# Substitutions in a nanobody directed at acyl-coenzyme A thioesterase THEM4

The target, a bacterial acyl-coenzyme A thioesterase THEM4, had the sequence: MAGPEDVLNGGIIATIIDCHSICTAIADAYRRENREINTKPFIWYVTASLKIDYLRPTPIAELVTLRSRIKEVKGKKTIVLCSLYSGDEERVKAEVVAVRVPVDMWYKG

The starting nanobody had the sequence: QVQLQESGGGLVQAGGSLRLSCAASGSGSRIEVMGWYRQAPGKQREFVAISALYDEFYAGSVKGRFTISRDNAKNTVYLQMNSLEPEDTAVYYCNVITDDDEYWGQGTQVTVSA

Predicted starting complex, target first:
């Protein structure tokens, strides 16, 4: 869903940032427990909130890089800061609240 | 800072239904996640359902029988429990995560008789 200026759609950007941030939270939890990724008991997170600041248009034709870090871990809650770059320029910046949930969860529907 | 009041528990025959409620009060904080957990005698507390940003998530043992919903005007989460089985007997706890902390209710007893 390209825009009229050949820029990456804002909804697509949100999806990429969300997915990457959740993966970051999961990896961080495995690291904190000194466990290899995807070993039992499985660690799973879901998105509680997603705040995104679209700073500049993101050209479709350019390679994008995601950079994330853990801002805070408190109980089941992890706050991930994630930025999307094109070249050396920060295009989008986000704060994602991830919540750790039990491995036996099922999605509705 | 946030206070949780559960209600709706009780005694019901197998196959019956109950609706649990949990009202959150005393908060200027934004409620981010609301959910339900349960603890049967002699067992560890287990996840039942959670209402997150995009969707609702359920434990496999309750999928298709339980439905979580929210009334944001009342800061209240509900758990509609249908087709109840004796194995659903437990104390059910409300869980709320806000921008500042995580909160738990005192629990409400659900007992399902054969």
């Amino acid at each position: 869903m390209a825009g009229p200026e050949d820029v990456l759609n804002g909804g697509i950007i949100a999806t990429i940032i969300d997915c990457h941030s959740i993966c970051t939270a999961i990896a961080d939890a495995y690291r904190r427990e000194n466990r290899e990724i995807n070993t039992k008991p499985f660690i799973w997170y879901v998105t509680a909130s997603l705040k995104i600041d679209y700073l500049r248009p993101t050209p479709i034709a350019e390679l994008v890089t995601l950079r994330s870090r853990i801002k805070e871990v408190k109980g089941k809650k992890t706050i991930v800061l994630c930025s999307l770059y094109s070249g050396d320029e920060e295009r989008v910046k986000a704060e994602v609240v991830a919540v750790r949930v039990p491995v036996d969860m099922w999605y509705k529907g | 800072q946030v206070q949780l009041q559960e209600s709706g528990g009780g005694l019901v025959q197998a196959g019956g239904s109950l609706r649990l409620s949990c009202a959150a009060s005393g908060s200027g904080s934004r409620i981010e996640v609301m959910g339900w957990y349960r603890q049967a005698p002699g067992k560890q507390r287990e996840f039942v359902a959670i209402s997150a940003l995009y969707d609702e998530f359920y434990a496999g043992s309750v999928k298709g029988r339980f439905t979580i919903s929210r009334d944001n005007a009342k800061n209240t989460v509900y758990l509609q429990m249908n087709s109840l089985e004796p194995e659903d007997t437990a104390v059910y706890y409300c869980n709320v995560i806000t921008d500042d902390d995580e909160y738990w209710g005192q629990g409400t007893q659900v007992t399902v008789s054969a």

Numbering runs sequentially along each chain, without an antibody scheme. The site lay mainly on target strands, combining nonpolar residues (V46, A48, I79, V97, V99) with charged ones (K51, K71, K74, K77, E95), and extended into loops and helices.

All structures and outcomes were computed, and none was confirmed by experiment. Each candidate was made from and compared with the template, the best design up to that point. The first template, the starting nanobody, could not be placed confidently on the target.

## E to Y at position 56, D to E at position 101

The predicted outcome of these CDR2 and CDR3 substitutions for target engagement was essentially no change. Neither design had a reliable pose from which to read contacts.

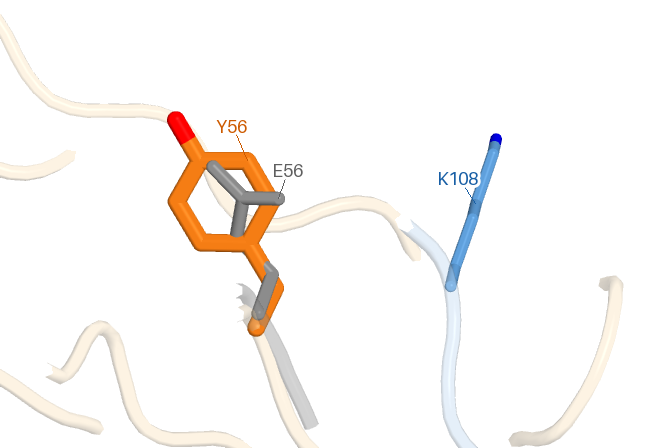
E to Y at position 56 with target K108, showing the old side chain in gray, the new in orange and the target in blue. Dashes in these pictures mark polar contacts in a single prediction; the text follows the consensus of the predictions, so the two can differ.

## F to Y at position 57, D to T at position 101

After gaining a CDR2 hydroxyl and losing a CDR3 charge, the binder was predicted to bind much as before. Its placement remained uncertain.

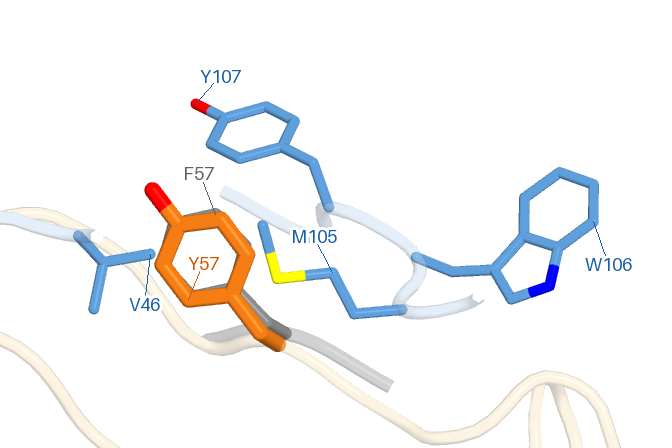
F to Y at position 57, with target V46, M105, W106 and Y107.

## E to H at position 56, T to A at position 98, E to L at position 102

For these CDR2 and CDR3 substitutions, the computed verdict was unfavorable. Two acidic groups were removed, but no dependable contacts explained the decline.

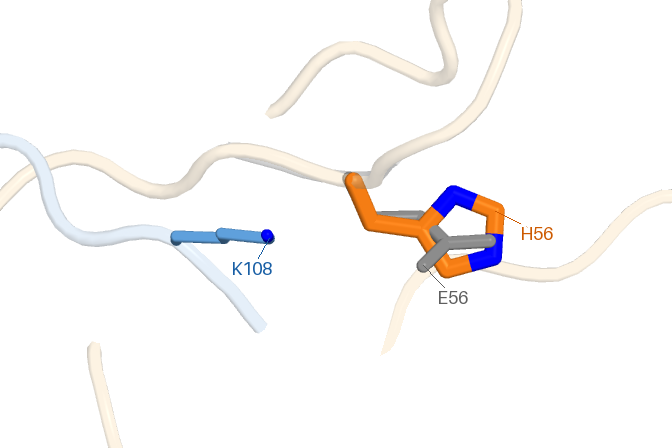
E to H at position 56, with target K108.

## D to V at position 55, Y to K at position 58, A to M at position 59

With these CDR2 substitutions, the modelled association seemed to deteriorate. The loop became more positive, but without a settled pose the cause remained unknown.

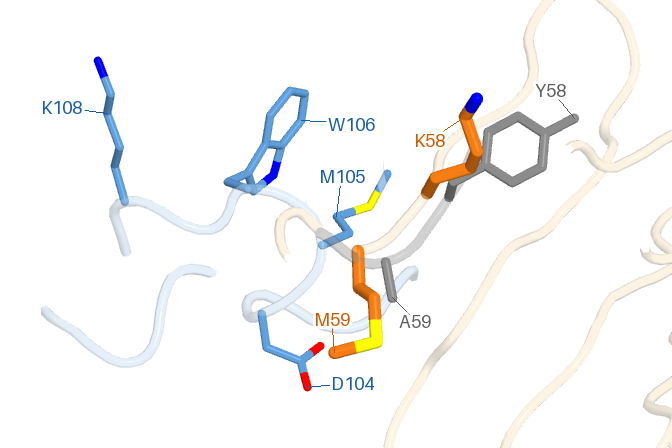
Y to K at position 58 and A to M at position 59, with target D104, M105, W106 and K108.

## Y to S at position 58

The binder with this CDR2 serine was expected to bind about as avidly as the template. Removing the ring left its orientation unresolved.

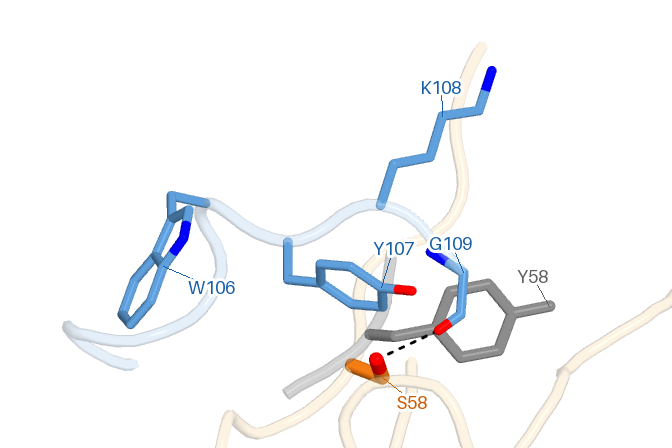
Y to S at position 58, with target W106 to G109.

## Y to M at position 54, F to I at position 57, Y to A at position 58

Replacing three CDR2 aromatics brought no appreciable change in predicted engagement. No trustworthy pose emerged, and the starting nanobody remained the template.

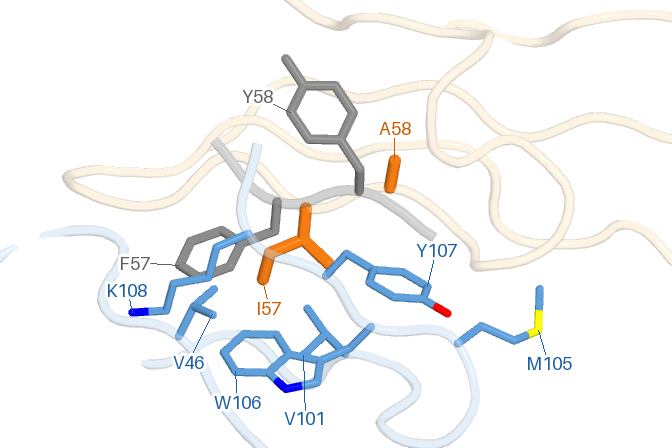
F to I at position 57 and Y to A at position 58, with target V46, V101 and M105 to K108.

## E to L at position 32

After this CDR1 substitution, the binder was predicted to bind far more tightly. A confident pose appeared, with L32 against target A48, K77, V97 and V99. This largely nonpolar patch probably suited leucine better than glutamate, whose charge is costly to bury. The candidate became the template.

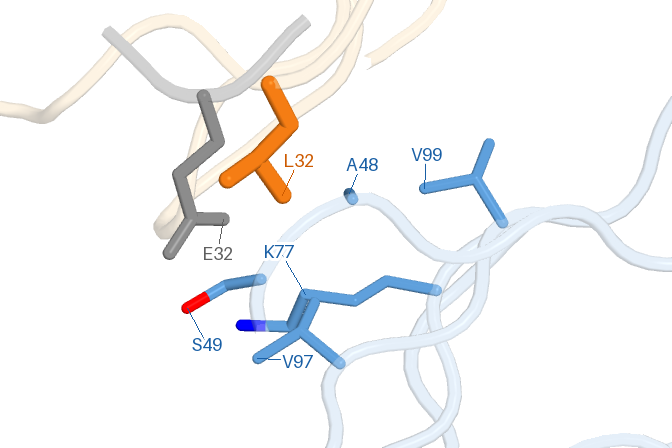
E to L at position 32, with target A48, S49, K77, V97 and V99.

## Y to F at position 54, D to Y at position 99

The computed verdict on this pair was unfavorable. In CDR2, Y54 had grazed target D18, T47 and L50, whereas F54 had no stable partner. In CDR3, Y99 kept the aspartate's backbone hydrogen bond to target K77, added hydrogen bonds to K71 and E95, and lay against I79, E95 and V97.

Other CDR3 residues gained contacts with target lysines, but binder L32 lost target K77 and V99, and framework Y37 lost target P102. The losses may have outweighed the gains, although neither substitution was tested alone.

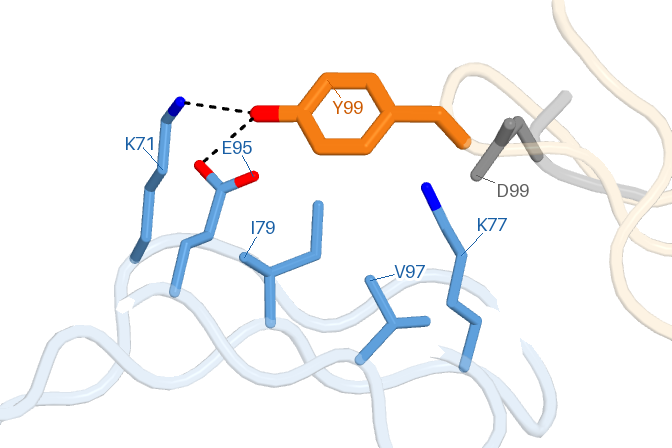
D to Y at position 99, with target K71, K77, I79, E95 and V97.

## D to Y at position 99, D to E at position 101

With these CDR3 substitutions, the modelled association seemed to hold. Binder Y99 made the same contacts again, and E101 formed a salt bridge with target K74 that the shorter aspartate had lacked. Binder L32 traded target A48, K77 and V99 for S49, possibly offsetting the additions. The template was retained.

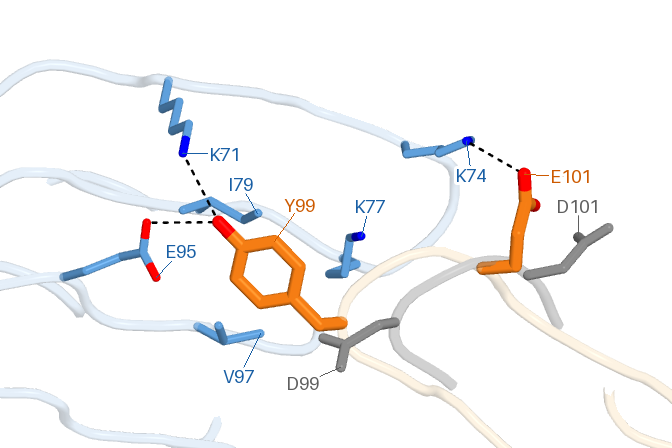
D to Y at position 99 and D to E at position 101, with target K71, K74, I79 and E95.

## R to S at position 30, V to F at position 33

The binder with these CDR1 substitutions was expected to bind far less avidly than the template. Binder R30 had hydrogen-bonded to target S49, and V33 had rested on target V99, but the candidate could no longer be placed reliably. Crowding by phenylalanine was plausible, though inseparable from the effect of the serine.

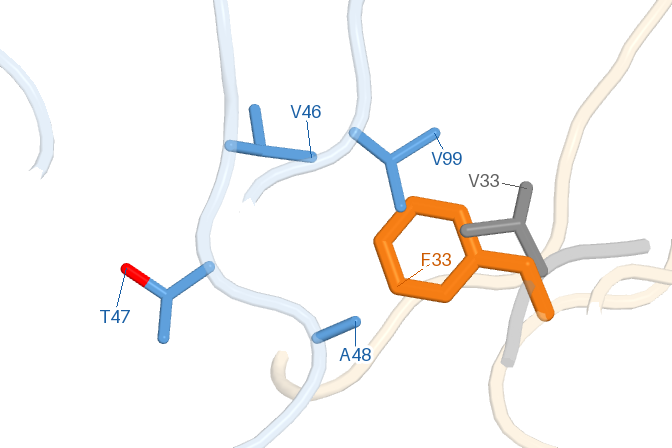
V to F at position 33, with target V46, T47, A48 and V99.

## V to Y at position 33, I to E at position 97

The predicted outcome of this pair was a large loss of engagement. In the template, V33 met target V99 and I97 of CDR3 lay against target K76; here the pose again became uncertain. This second result suggested limited room at position 33, although the new charge at 97 might also have been responsible.

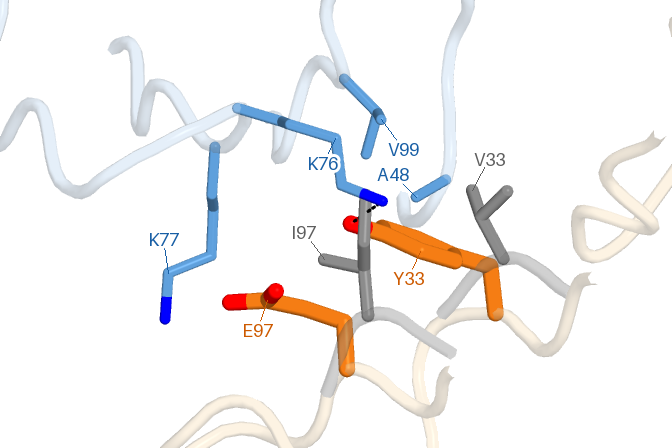
V to Y at position 33 and I to E at position 97, with target A48, K76, K77 and V99.

## R to E at position 30, F to P at position 57, D to Y at position 99

After one substitution in each CDR, the binder was predicted to bind more tightly. E30 gave up the arginine's hydrogen bond to target S49, and P57 touched target W106 where phenylalanine had met V46 and K108. Binder Y99 again added hydrogen bonds to target K71 and E95, while binder N95 gained one to target K76.

Since Y99 had brought no net gain in earlier combinations, its companions probably mattered, perhaps by removing positive charge near a lysine-rich surface. All three were carried forward.

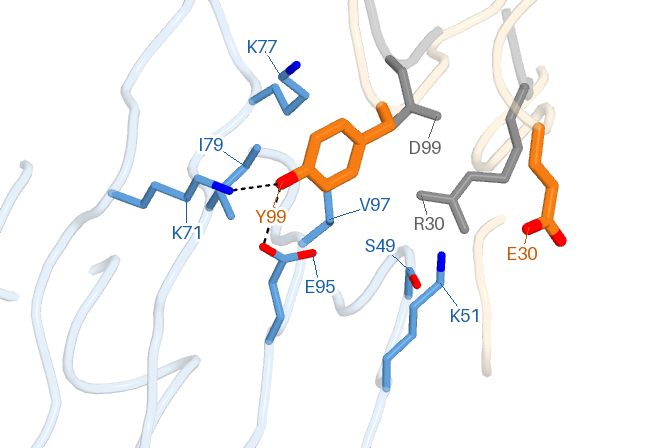
D to Y at position 99 and R to E at position 30, with target S49, K51, K71, I79 and E95.

## L to F at position 32, I to L at position 97, D to Y at position 100

For these CDR1 and CDR3 substitutions, the computed verdict was unfavorable. F32 added target A48 to the leucine's contacts with S49 and V97, but L97 lost target K76 and V99, keeping only K77. Binder Y100 merely brushed target K74 and K77, without the aspartate's backbone hydrogen bond to K74. A poorer CDR3 fit may have outweighed the added packing.

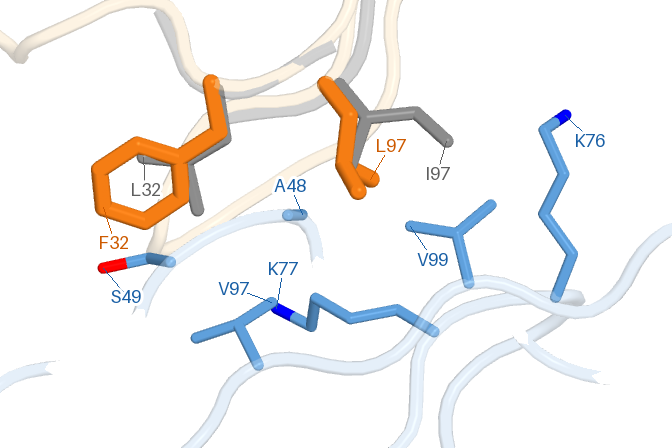
L to F at position 32 and I to L at position 97, with target A48, S49, K76, K77, V97 and V99.

## I to Y at position 50, D to E at position 55

With these CDR2 substitutions, the modelled association seemed to improve. I50 had contacted only target V101, whereas Y50 also covered V99 and hydrogen-bonded to K76, a dual role suited to a ring bearing a hydroxyl. The longer E55 rested on target V46, which aspartate had scarcely reached. Binder E30 also gained a salt bridge with target K51. Both substitutions entered the template, their separate contributions unresolved.

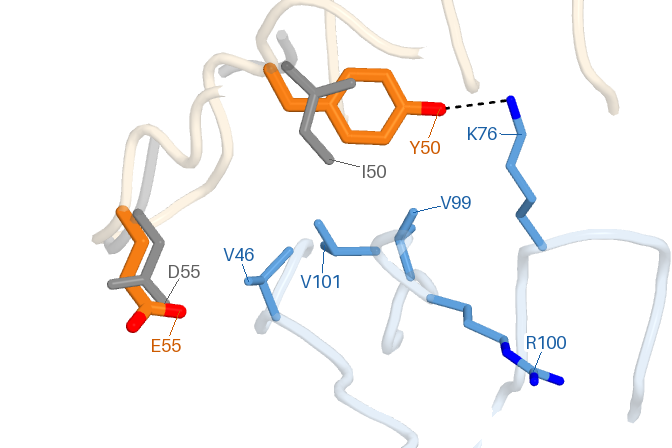
I to Y at position 50 and D to E at position 55, with target V46, K76, V99 and V101.

## E to V at position 55

The binder with this CDR2 valine was expected to bind less avidly than the template. Both side chains contacted target V46, but binder A52 now lost its own contact there. Valine's branching may have shifted the loop, or the negative charge may have been useful.

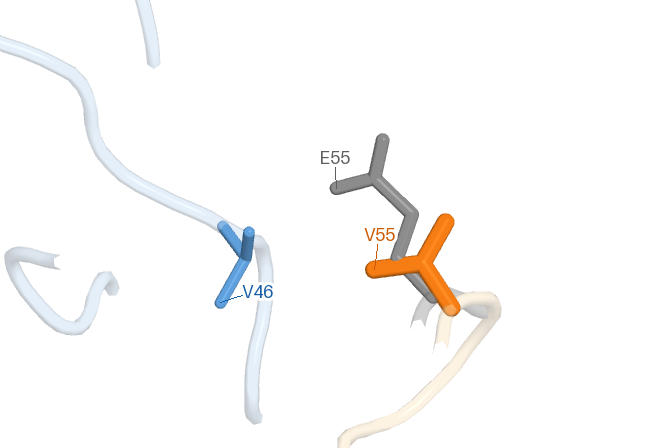
E to V at position 55, with target V46.

## P to G at position 57, N to I at position 95, Y to I at position 99

The predicted outcome of these CDR2 and CDR3 substitutions was a large loss. The pose changed, with G57, like the proline before it, making only glancing contact. Binder I95 met target P102 instead of hydrogen-bonding to K76. Binder I99 lay against target K74 and made a backbone hydrogen bond with K76, abandoning the tyrosine's network. Isoleucine's side chain cannot form hydrogen bonds, which probably contributed, as might glycine's flexibility.

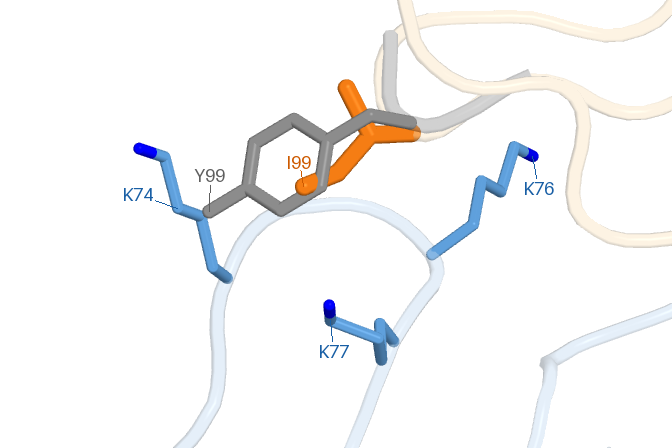
Y to I at position 99, with target K74, K76 and K77 and the old binder superposed on the new pose.

## The final design and the preferences of the site

The best design carried E30, L32, Y50, E55, P57 and Y99, and was predicted to bind far better than the start, with a confident interface.

Its sequence was: QVQLQESGGGLVQAGGSLRLSCAASGSGSEILVMGWYRQAPGKQREFVAYSALYEEPYAGSVKGRFTISRDNAKNTVYLQMNSLEPEDTAVYYCNVITYDDEYWGQGTQVTVSA

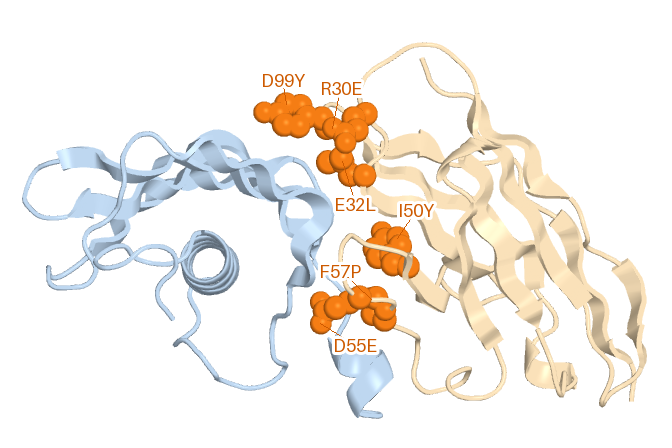
The final complex, with the target in pale blue, the binder in pale orange and substituted side chains as orange spheres.

The predictions favored an aliphatic center, with binder L32, V33 and I97 covering target A48, V97 and V99. Leucine at position 32 provided the only gain traceable to a single substitution. Beside this center, they favored designs with tyrosines that both packed and hydrogen-bonded: Y50 at target K76, V99 and V101, and Y99 at target K71, I79 and E95.

Polar residues completed the modelled interface. Binder Y37, N95 and E102 converged on target K76, while binder E30 and D101 paired with target K51 and K74, respectively. Binder L53 made a backbone hydrogen bond with target T47, and glutamate was preferred to valine at binder position 55.

On the weaker evidence of combined substitutions, the predictions disfavored aromatics at binder position 33, replacement of I97, and nonpolar side chains in place of N95 and Y99.